The starting design is a nanobody set against a bacterial DUF2185 domain-containing protein, with its CDR loops lying across several of the target's strands and the loops beside them.

Target sequence: MIEPWPFLDPRNVAVFTTQSVLENRAPILMVTHDEDDGSWQFLDGTVPKTEDGRIMGLEEIVSKDHSILELADLPEGWMAYRQTPLSPWKRMKHGSSNYEE

Starting nanobody: DVQLVESGGGLVHPGGSLRLSCAASGRIFSRMILGWFRQAPGKDREFVAAISWSRGYTYYADSVQGRFTISRDNDKNSVYLQMNSLKPEDTAVYYCAADEIKNWTSDTDDAAYWGRGTQVTVSS

Numbering runs sequentially along each chain, without an antibody scheme. In CDR2, Ser52, Arg55 and Tyr57 gather around target Phe16, and Arg55 forms a salt bridge with target Asp34. Thr58 makes backbone hydrogen bonds with target Gly53 and Ile55, while binder Ile33 and Tyr59 rest against that isoleucine. In CDR3, Ile101 touches target Ala14, Phe16 and Asp37, and the stretch from Trp104 to Asp107 follows target Ala14 and Asn12.

All structures and binding outcomes here are computed predictions, not measurements.

## Candidate 1: Gly56Leu

Should we consider Gly56Leu a downgrade from the starting design?

Prediction: Yes, a large downgrade.

Gly56 in CDR2 only grazes target Thr50, yet with leucine the nanobody has no reliable placement. Glycine takes little room and permits unusual backbone angles, and the loop may need either property.

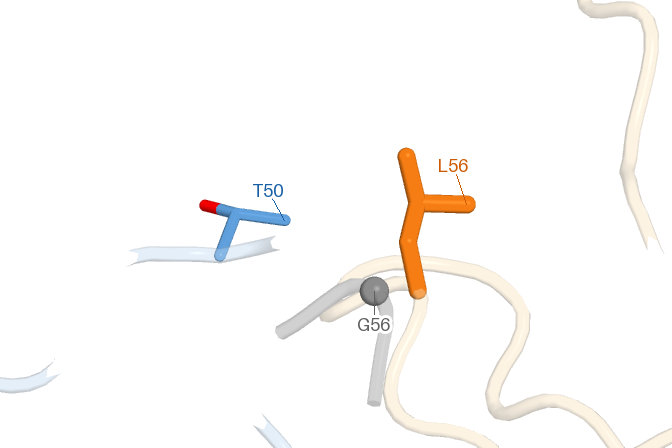
Gly56Leu is shown with the old residue in gray, the new side chain in orange and target Thr50 in blue. In every panel, a dashed line is a polar contact in that particular model; only those that persist from model to model count as bonds in the text.

## Candidate 2: Ser52Tyr

Does Ser52Tyr make this binder stickier to the target?

Prediction: No, it is expected to be less sticky.

Ser52 in CDR2 sits against target Phe16. With tyrosine, the arrangement of the complex becomes uncertain, perhaps because a bulky ring cannot fit where a small serine does.

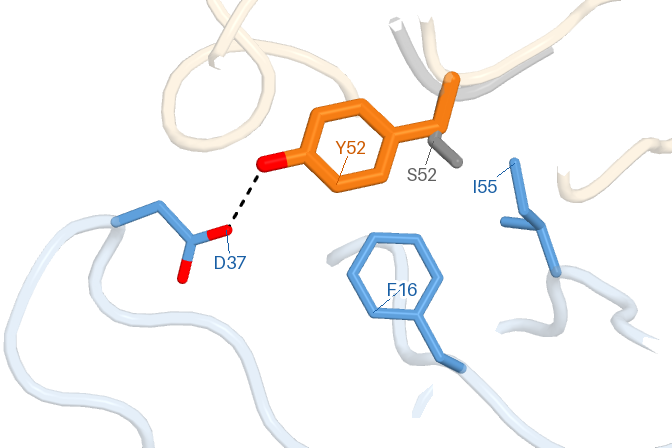
Ser52Tyr is shown with target Phe16, Asp37 and Ile55.

## Candidate 3: Ser106Pro

Does Ser106Pro help or hurt?

Prediction: It hurts.

The backbone of Ser106 in CDR3 hydrogen-bonds to that of target Asn12, and the proline version finds no convincing fit. Proline lacks an amide hydrogen and restricts the backbone, either of which could disturb this pairing.

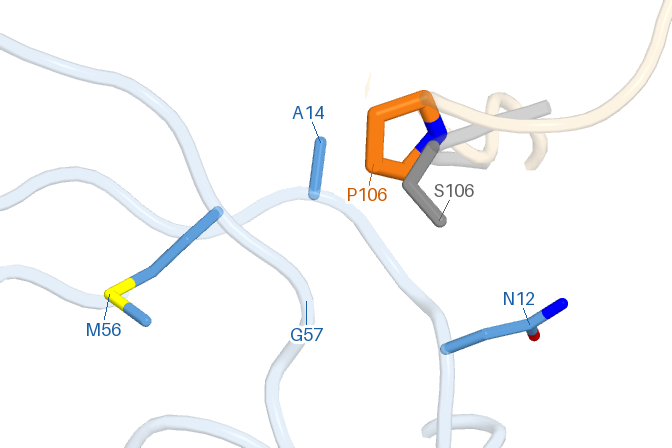
Ser106Pro is shown with target Asn12, Ala14, Met56 and Gly57.

## Candidate 4: Lys102Val

Does Lys102Val bring stronger binding than the starting design has?

Prediction: No, computed binding weakens.

Lys102 in CDR3 lightly brushes target Val13 and Asp37. With valine, the binder's position is in doubt. A long, positive side chain may suit the neighborhood of that aspartate better than a short, branched, nonpolar one.

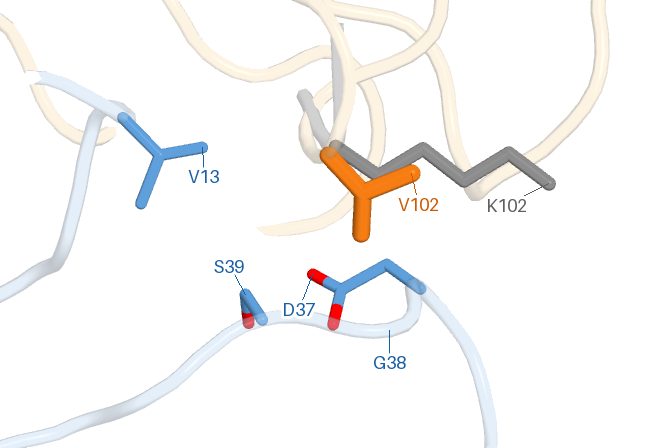
Lys102Val is shown with target Val13, Asp37, Gly38 and Ser39.

## Candidate 5: Trp104Phe and Ser106Asp

Is Trp104Phe together with Ser106Asp a step down?

Prediction: Yes, a long step down.

These CDR3 residues pair with the target's backbone, Trp104 at target Ala14 and Ser106 at target Asn12. No dependable complex emerges once both change. The smaller ring or the new negative charge could be responsible, and this candidate cannot separate them.

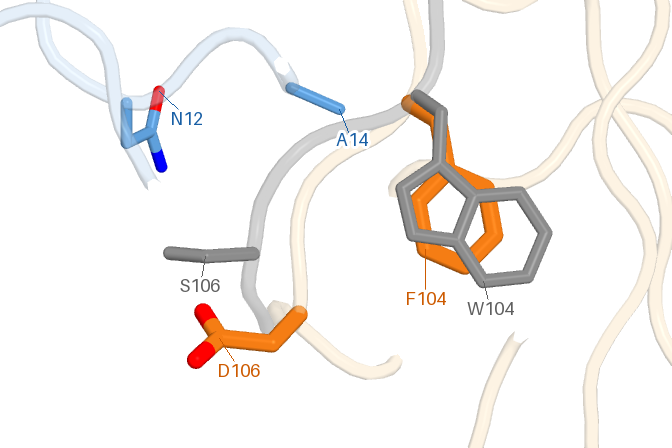
Trp104Phe and Ser106Asp are shown with target Asn12 and Ala14.

## Candidate 6: Ile33Val and Ile101Asp

Do Ile33Val and Ile101Asp make the nanobody stickier?

Prediction: No, it is modelled as far less sticky.

Ile33 in CDR1 leans on target Ile55, and Ile101 in CDR3 on target Ala14, Phe16 and Asp37. The altered binder cannot be placed with any certainty. Valine shortens one nonpolar side chain, while aspartate would put a negative charge beside both a hydrophobic patch and another aspartate. Either could contribute.

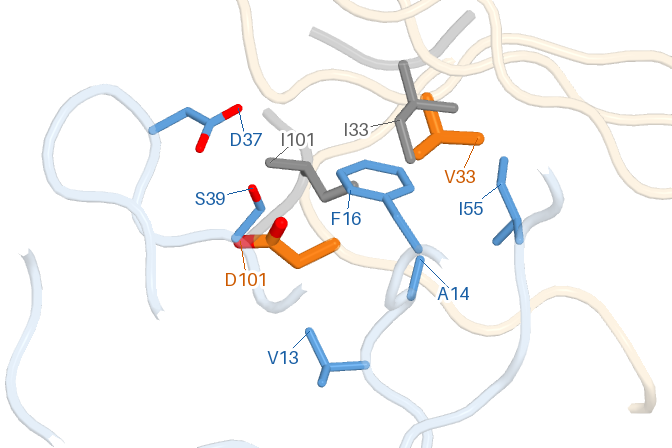
Ile33Val and Ile101Asp are shown with target residues including Ala14, Phe16, Asp37 and Ile55.

## Candidate 7: Tyr57Phe and Thr108Ser

Do Tyr57Phe and Thr108Ser help or hurt?

Prediction: Together they help.

Tyr57 in CDR2 lies against target Phe16, Gly53 and Arg54. Phenylalanine keeps those contacts and adds target Pro48 and Ile55, so a ring without the hydroxyl may settle better among nonpolar neighbors. Position 108 in CDR3 has no consistent contact before or after, though an indirect effect remains possible. Both changes are carried forward into the best design so far.

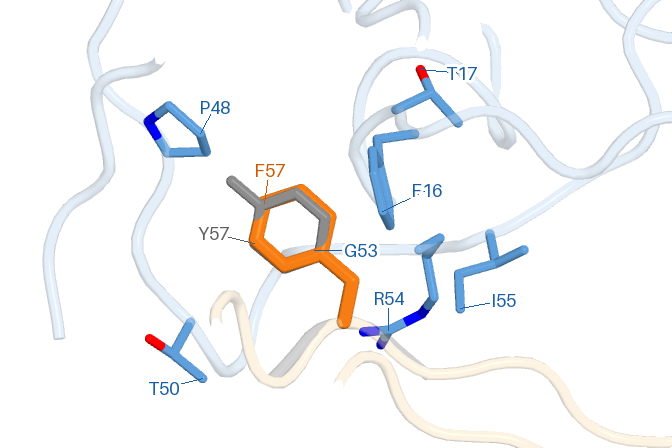
Tyr57Phe is shown with target residues including Phe16, Pro48, Gly53, Arg54 and Ile55.

## Candidate 8: Trp104Phe

Does Trp104Phe alone give stronger binding than the best design so far?

Prediction: No, modelled binding weakens greatly.

Phenylalanine retains both the backbone hydrogen bond and the packing at target Ala14, so the contacts do not explain the loss. Tryptophan's larger ring may support the shape of CDR3. This change could also have been enough to set back candidate 5.

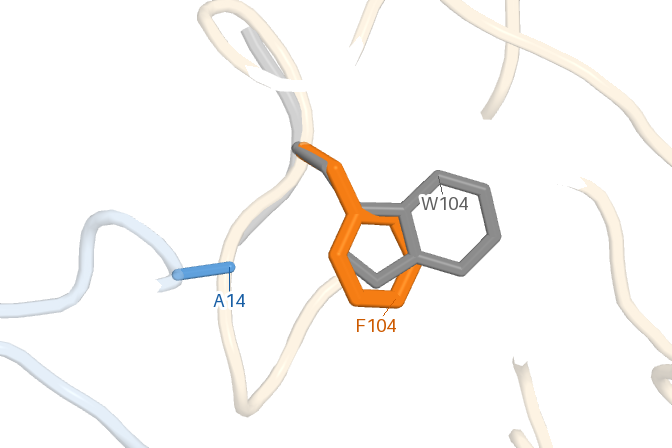
Trp104Phe is shown with target Ala14.

## Candidate 9: Gly56Gln

Should Gly56Gln count as a downgrade from the best design so far?

Prediction: Yes, a severe one.

Glycine's faint contact with target Thr50 gives way to a poorly defined complex. Polar, flexible glutamine fares badly just as leucine does, suggesting that the trouble goes beyond hydrophobicity.

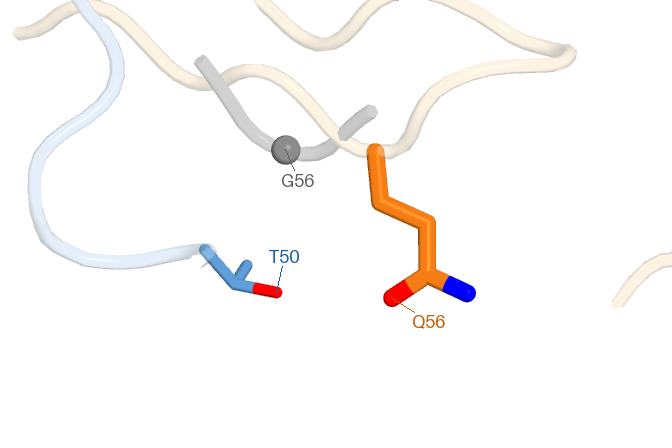
Gly56Gln is shown with target Thr50.

## Candidate 10: Gly56Thr

Does Gly56Thr make the binder stickier?

Prediction: No, it is expected to be much less sticky.

Threonine is smaller than leucine or glutamine, but putting it near target Thr50 again leaves the nanobody without a trustworthy position. This part of CDR2 probably needs glycine's backbone freedom or its lack of a side chain.

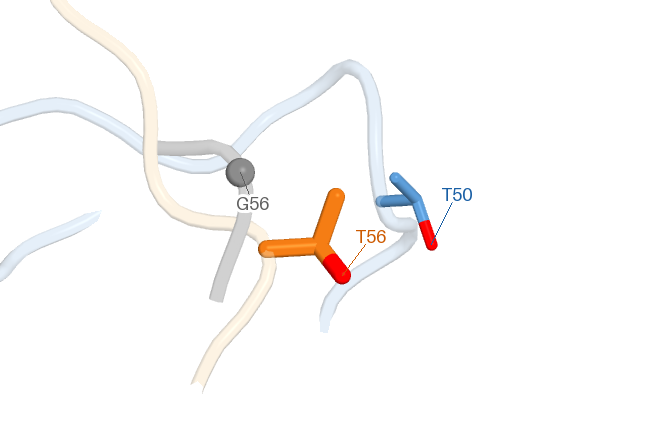
Gly56Thr is shown with target Thr50.

## Candidate 11: Phe29Leu

Does Phe29Leu help or hurt?

Prediction: It helps.

Neither residue at this CDR1 position makes lasting contact with the target, so the interface offers no direct explanation. The smaller hydrophobic side chain might alter how the loop sits on the nanobody's own core. Leu29 joins Phe57 and Ser108 in the best design so far.

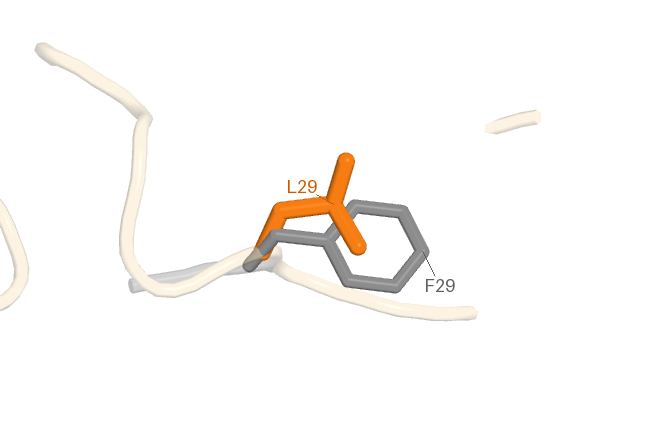
Phe29Leu is shown with no target residue near enough to draw.

## Candidate 12: Tyr59Lys

Does Tyr59Lys bring stronger binding than the best design so far?

Prediction: Yes, computed binding is much stronger.

Like tyrosine, lysine at this CDR2 position rests against target Ile55, presumably through the hydrocarbon part of its side chain. Elsewhere, binder Arg31 gains a hydrogen bond to the backbone of target Asp36, binder Ile33 recovers its packing against target Ile55, and binder Ile101 loses a contact with target Ser39. Exchanging a rigid ring for a flexible chain may let the loops seat better. Lys59 is carried forward.

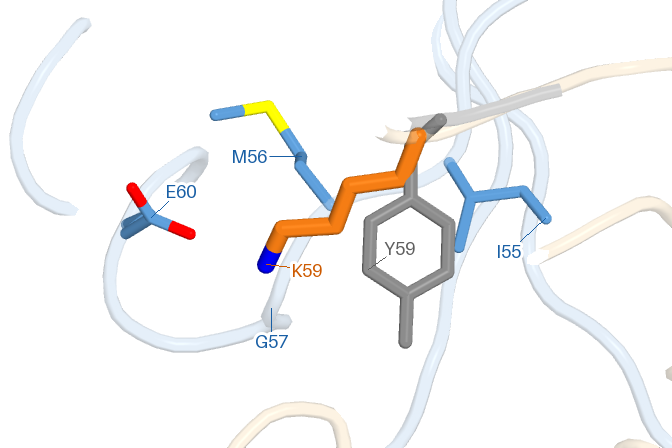
Tyr59Lys is shown with target Ile55, Met56, Gly57 and Glu60.

## Candidate 13: Phe57Asp and Asp107Asn

Do Phe57Asp and Asp107Asn amount to a downgrade from the best design so far?

Prediction: Yes, a large downgrade.

Aspartate at binder position 57 still meets target Phe16, Gly53 and Arg54 but no longer reaches target Pro48. In CDR3, Asn107 loses the light touch that Asp107 has on target Asn12. Binder Arg55 now lies against target Gln41, giving up a salt bridge to target Asp37 and a hydrogen bond to target Ser39, and binder Ile101 also leaves target Asp37. A charge in place of a well-packed ring is a plausible cause, but neither change is tested alone.

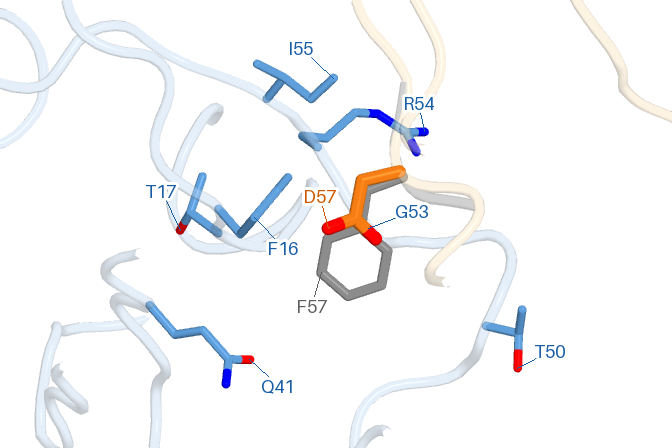
Phe57Asp is shown with target residues including Phe16, Gln41, Gly53 and Arg54.

## Candidate 14: Lys102Arg

Does Lys102Arg make this binder stickier?

Prediction: No, it is modelled as about equally sticky.

Arginine skims target Val13 and Asp37 as lysine does and just reaches target Glu76, while binder Ile101 picks up target Ser39. Set beside the valine result, this suggests that length, positive charge or both matter here. Lys102 stays.

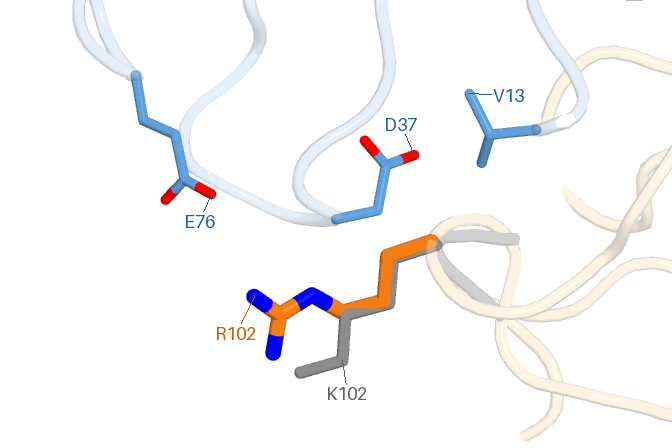
Lys102Arg is shown with target Val13, Asp37 and Glu76.

## Candidate 15: Ser52Leu and Arg55Ser

Do Ser52Leu and Arg55Ser help or hurt?

Prediction: They hurt badly.

Leucine keeps serine's contact with target Phe16. Binder Arg55 lies on that same ring, forms salt bridges with target Asp34 and Asp37, and hydrogen-bonds to target Ser39, whereas Ser55 offers only a backbone hydrogen bond to target Thr50. Losing the charged network is probably costly, but the added bulk at binder position 52 may be too.

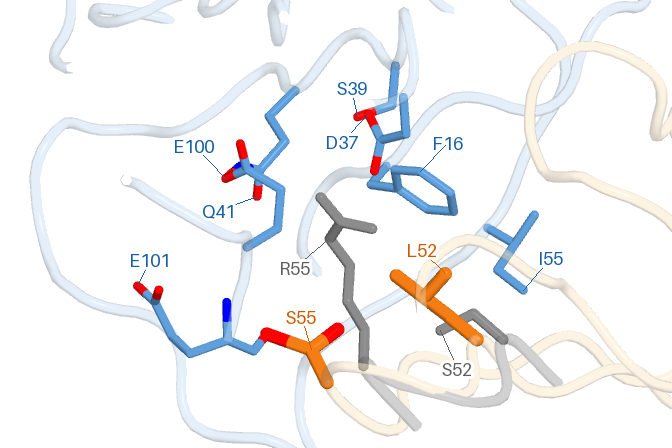
Ser52Leu and Arg55Ser are shown with target residues including Phe16, Asp37, Ser39 and Gln41.

## Candidate 16: Ser52Val

Does Ser52Val give stronger binding than the best design so far?

Prediction: No, predicted binding weakens sharply.

Valine keeps the contact with target Phe16 and adds target Ile55, but binder Ile33 loses its own hold on that isoleucine. Binder Ile101 gains a contact with target Ser39. Taken with the tyrosine and leucine candidates, this suggests that larger side chains crowd a space suited to a small, polar serine.

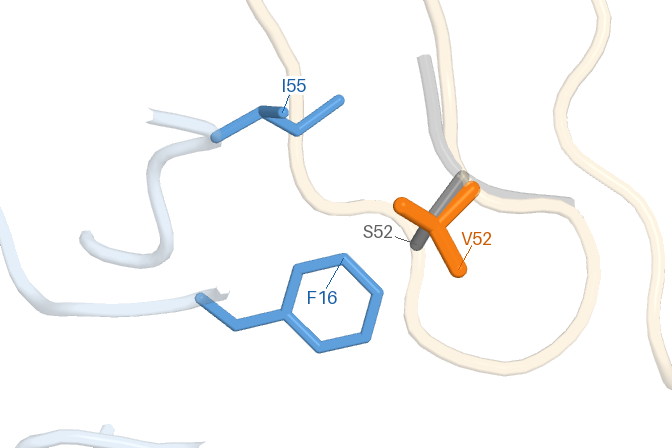
Ser52Val is shown with target Phe16 and Ile55.

## Candidate 17: Lys59Gln

Should we regard Lys59Gln as a downgrade from the best design so far?

Prediction: No, it is essentially a lateral move.

Glutamine lies against target Ile55 just as lysine does. Since a neutral residue serves about as well, the earlier gain probably owes more to replacing tyrosine with a slender, flexible chain than to positive charge. Lys59 stays.

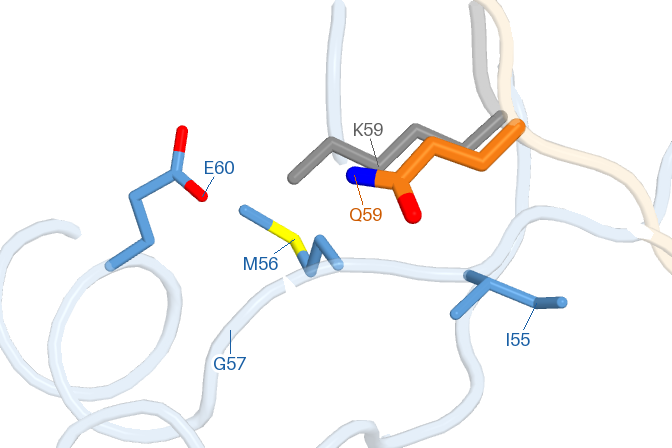
Lys59Gln is shown with target Ile55, Met56, Gly57 and Glu60.

## The design and its target

The best design overall is candidate 12, which carries Phe29Leu, Tyr57Phe, Tyr59Lys and Thr108Ser. It is predicted to bind far better than the starting nanobody, and its interface is modelled with confidence.

Final nanobody: DVQLVESGGGLVHPGGSLRLSCAASGRILSRMILGWFRQAPGKDREFVAAISWSRGFTKYADSVQGRFTISRDNDKNSVYLQMNSLKPEDTAVYYCAADEIKNWTSDSDDAAYWGRGTQVTVSS

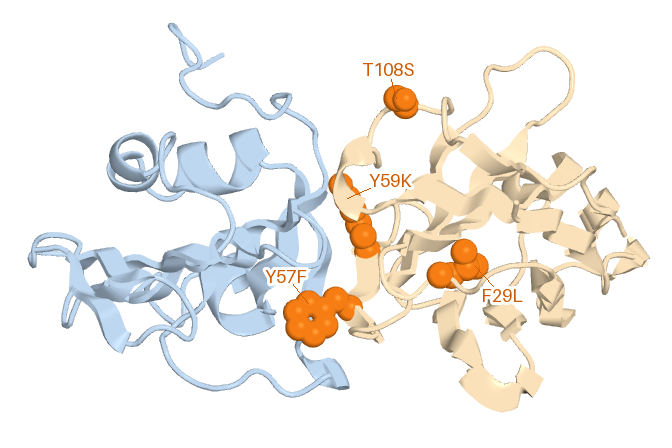
The whole final complex is shown with the target in pale blue, the binder in pale orange and the side chains that differ from the start as orange spheres.

What, then, does this target want from a binder? The predictions favor close packing around target Phe16 and Ile55, with polar contacts alongside. On the binder, that means a small serine at 52, phenylalanine at 57, and a flexible lysine or glutamine at 59. Binder Ile33 and Ile101 add nonpolar packing, while Arg55 and Arg31 engage the target's acidic stretch of Asp34, Asp36 and Asp37. Binder positions 33, 55, 57 and 101 change only in paired candidates, so their individual preferences are less certain.

Backbone hydrogen bonds carry much of the rest, from binder Thr58 to target Gly53 and Ile55, and from binder Trp104 and Ser106 to target Ala14 and Asn12. The predictions also favor keeping the full tryptophan ring at binder position 104, along with glycine at 56, lysine or arginine at 102 and leucine at 29, although these last three positions touch the target little or not at all.

In the binder, the predictions argue against a side chain at 56, extra bulk at 52, valine at 102, phenylalanine at 104 and proline at 106. More tentatively, they disfavor aspartate at 57 or 101 and the loss of Arg55.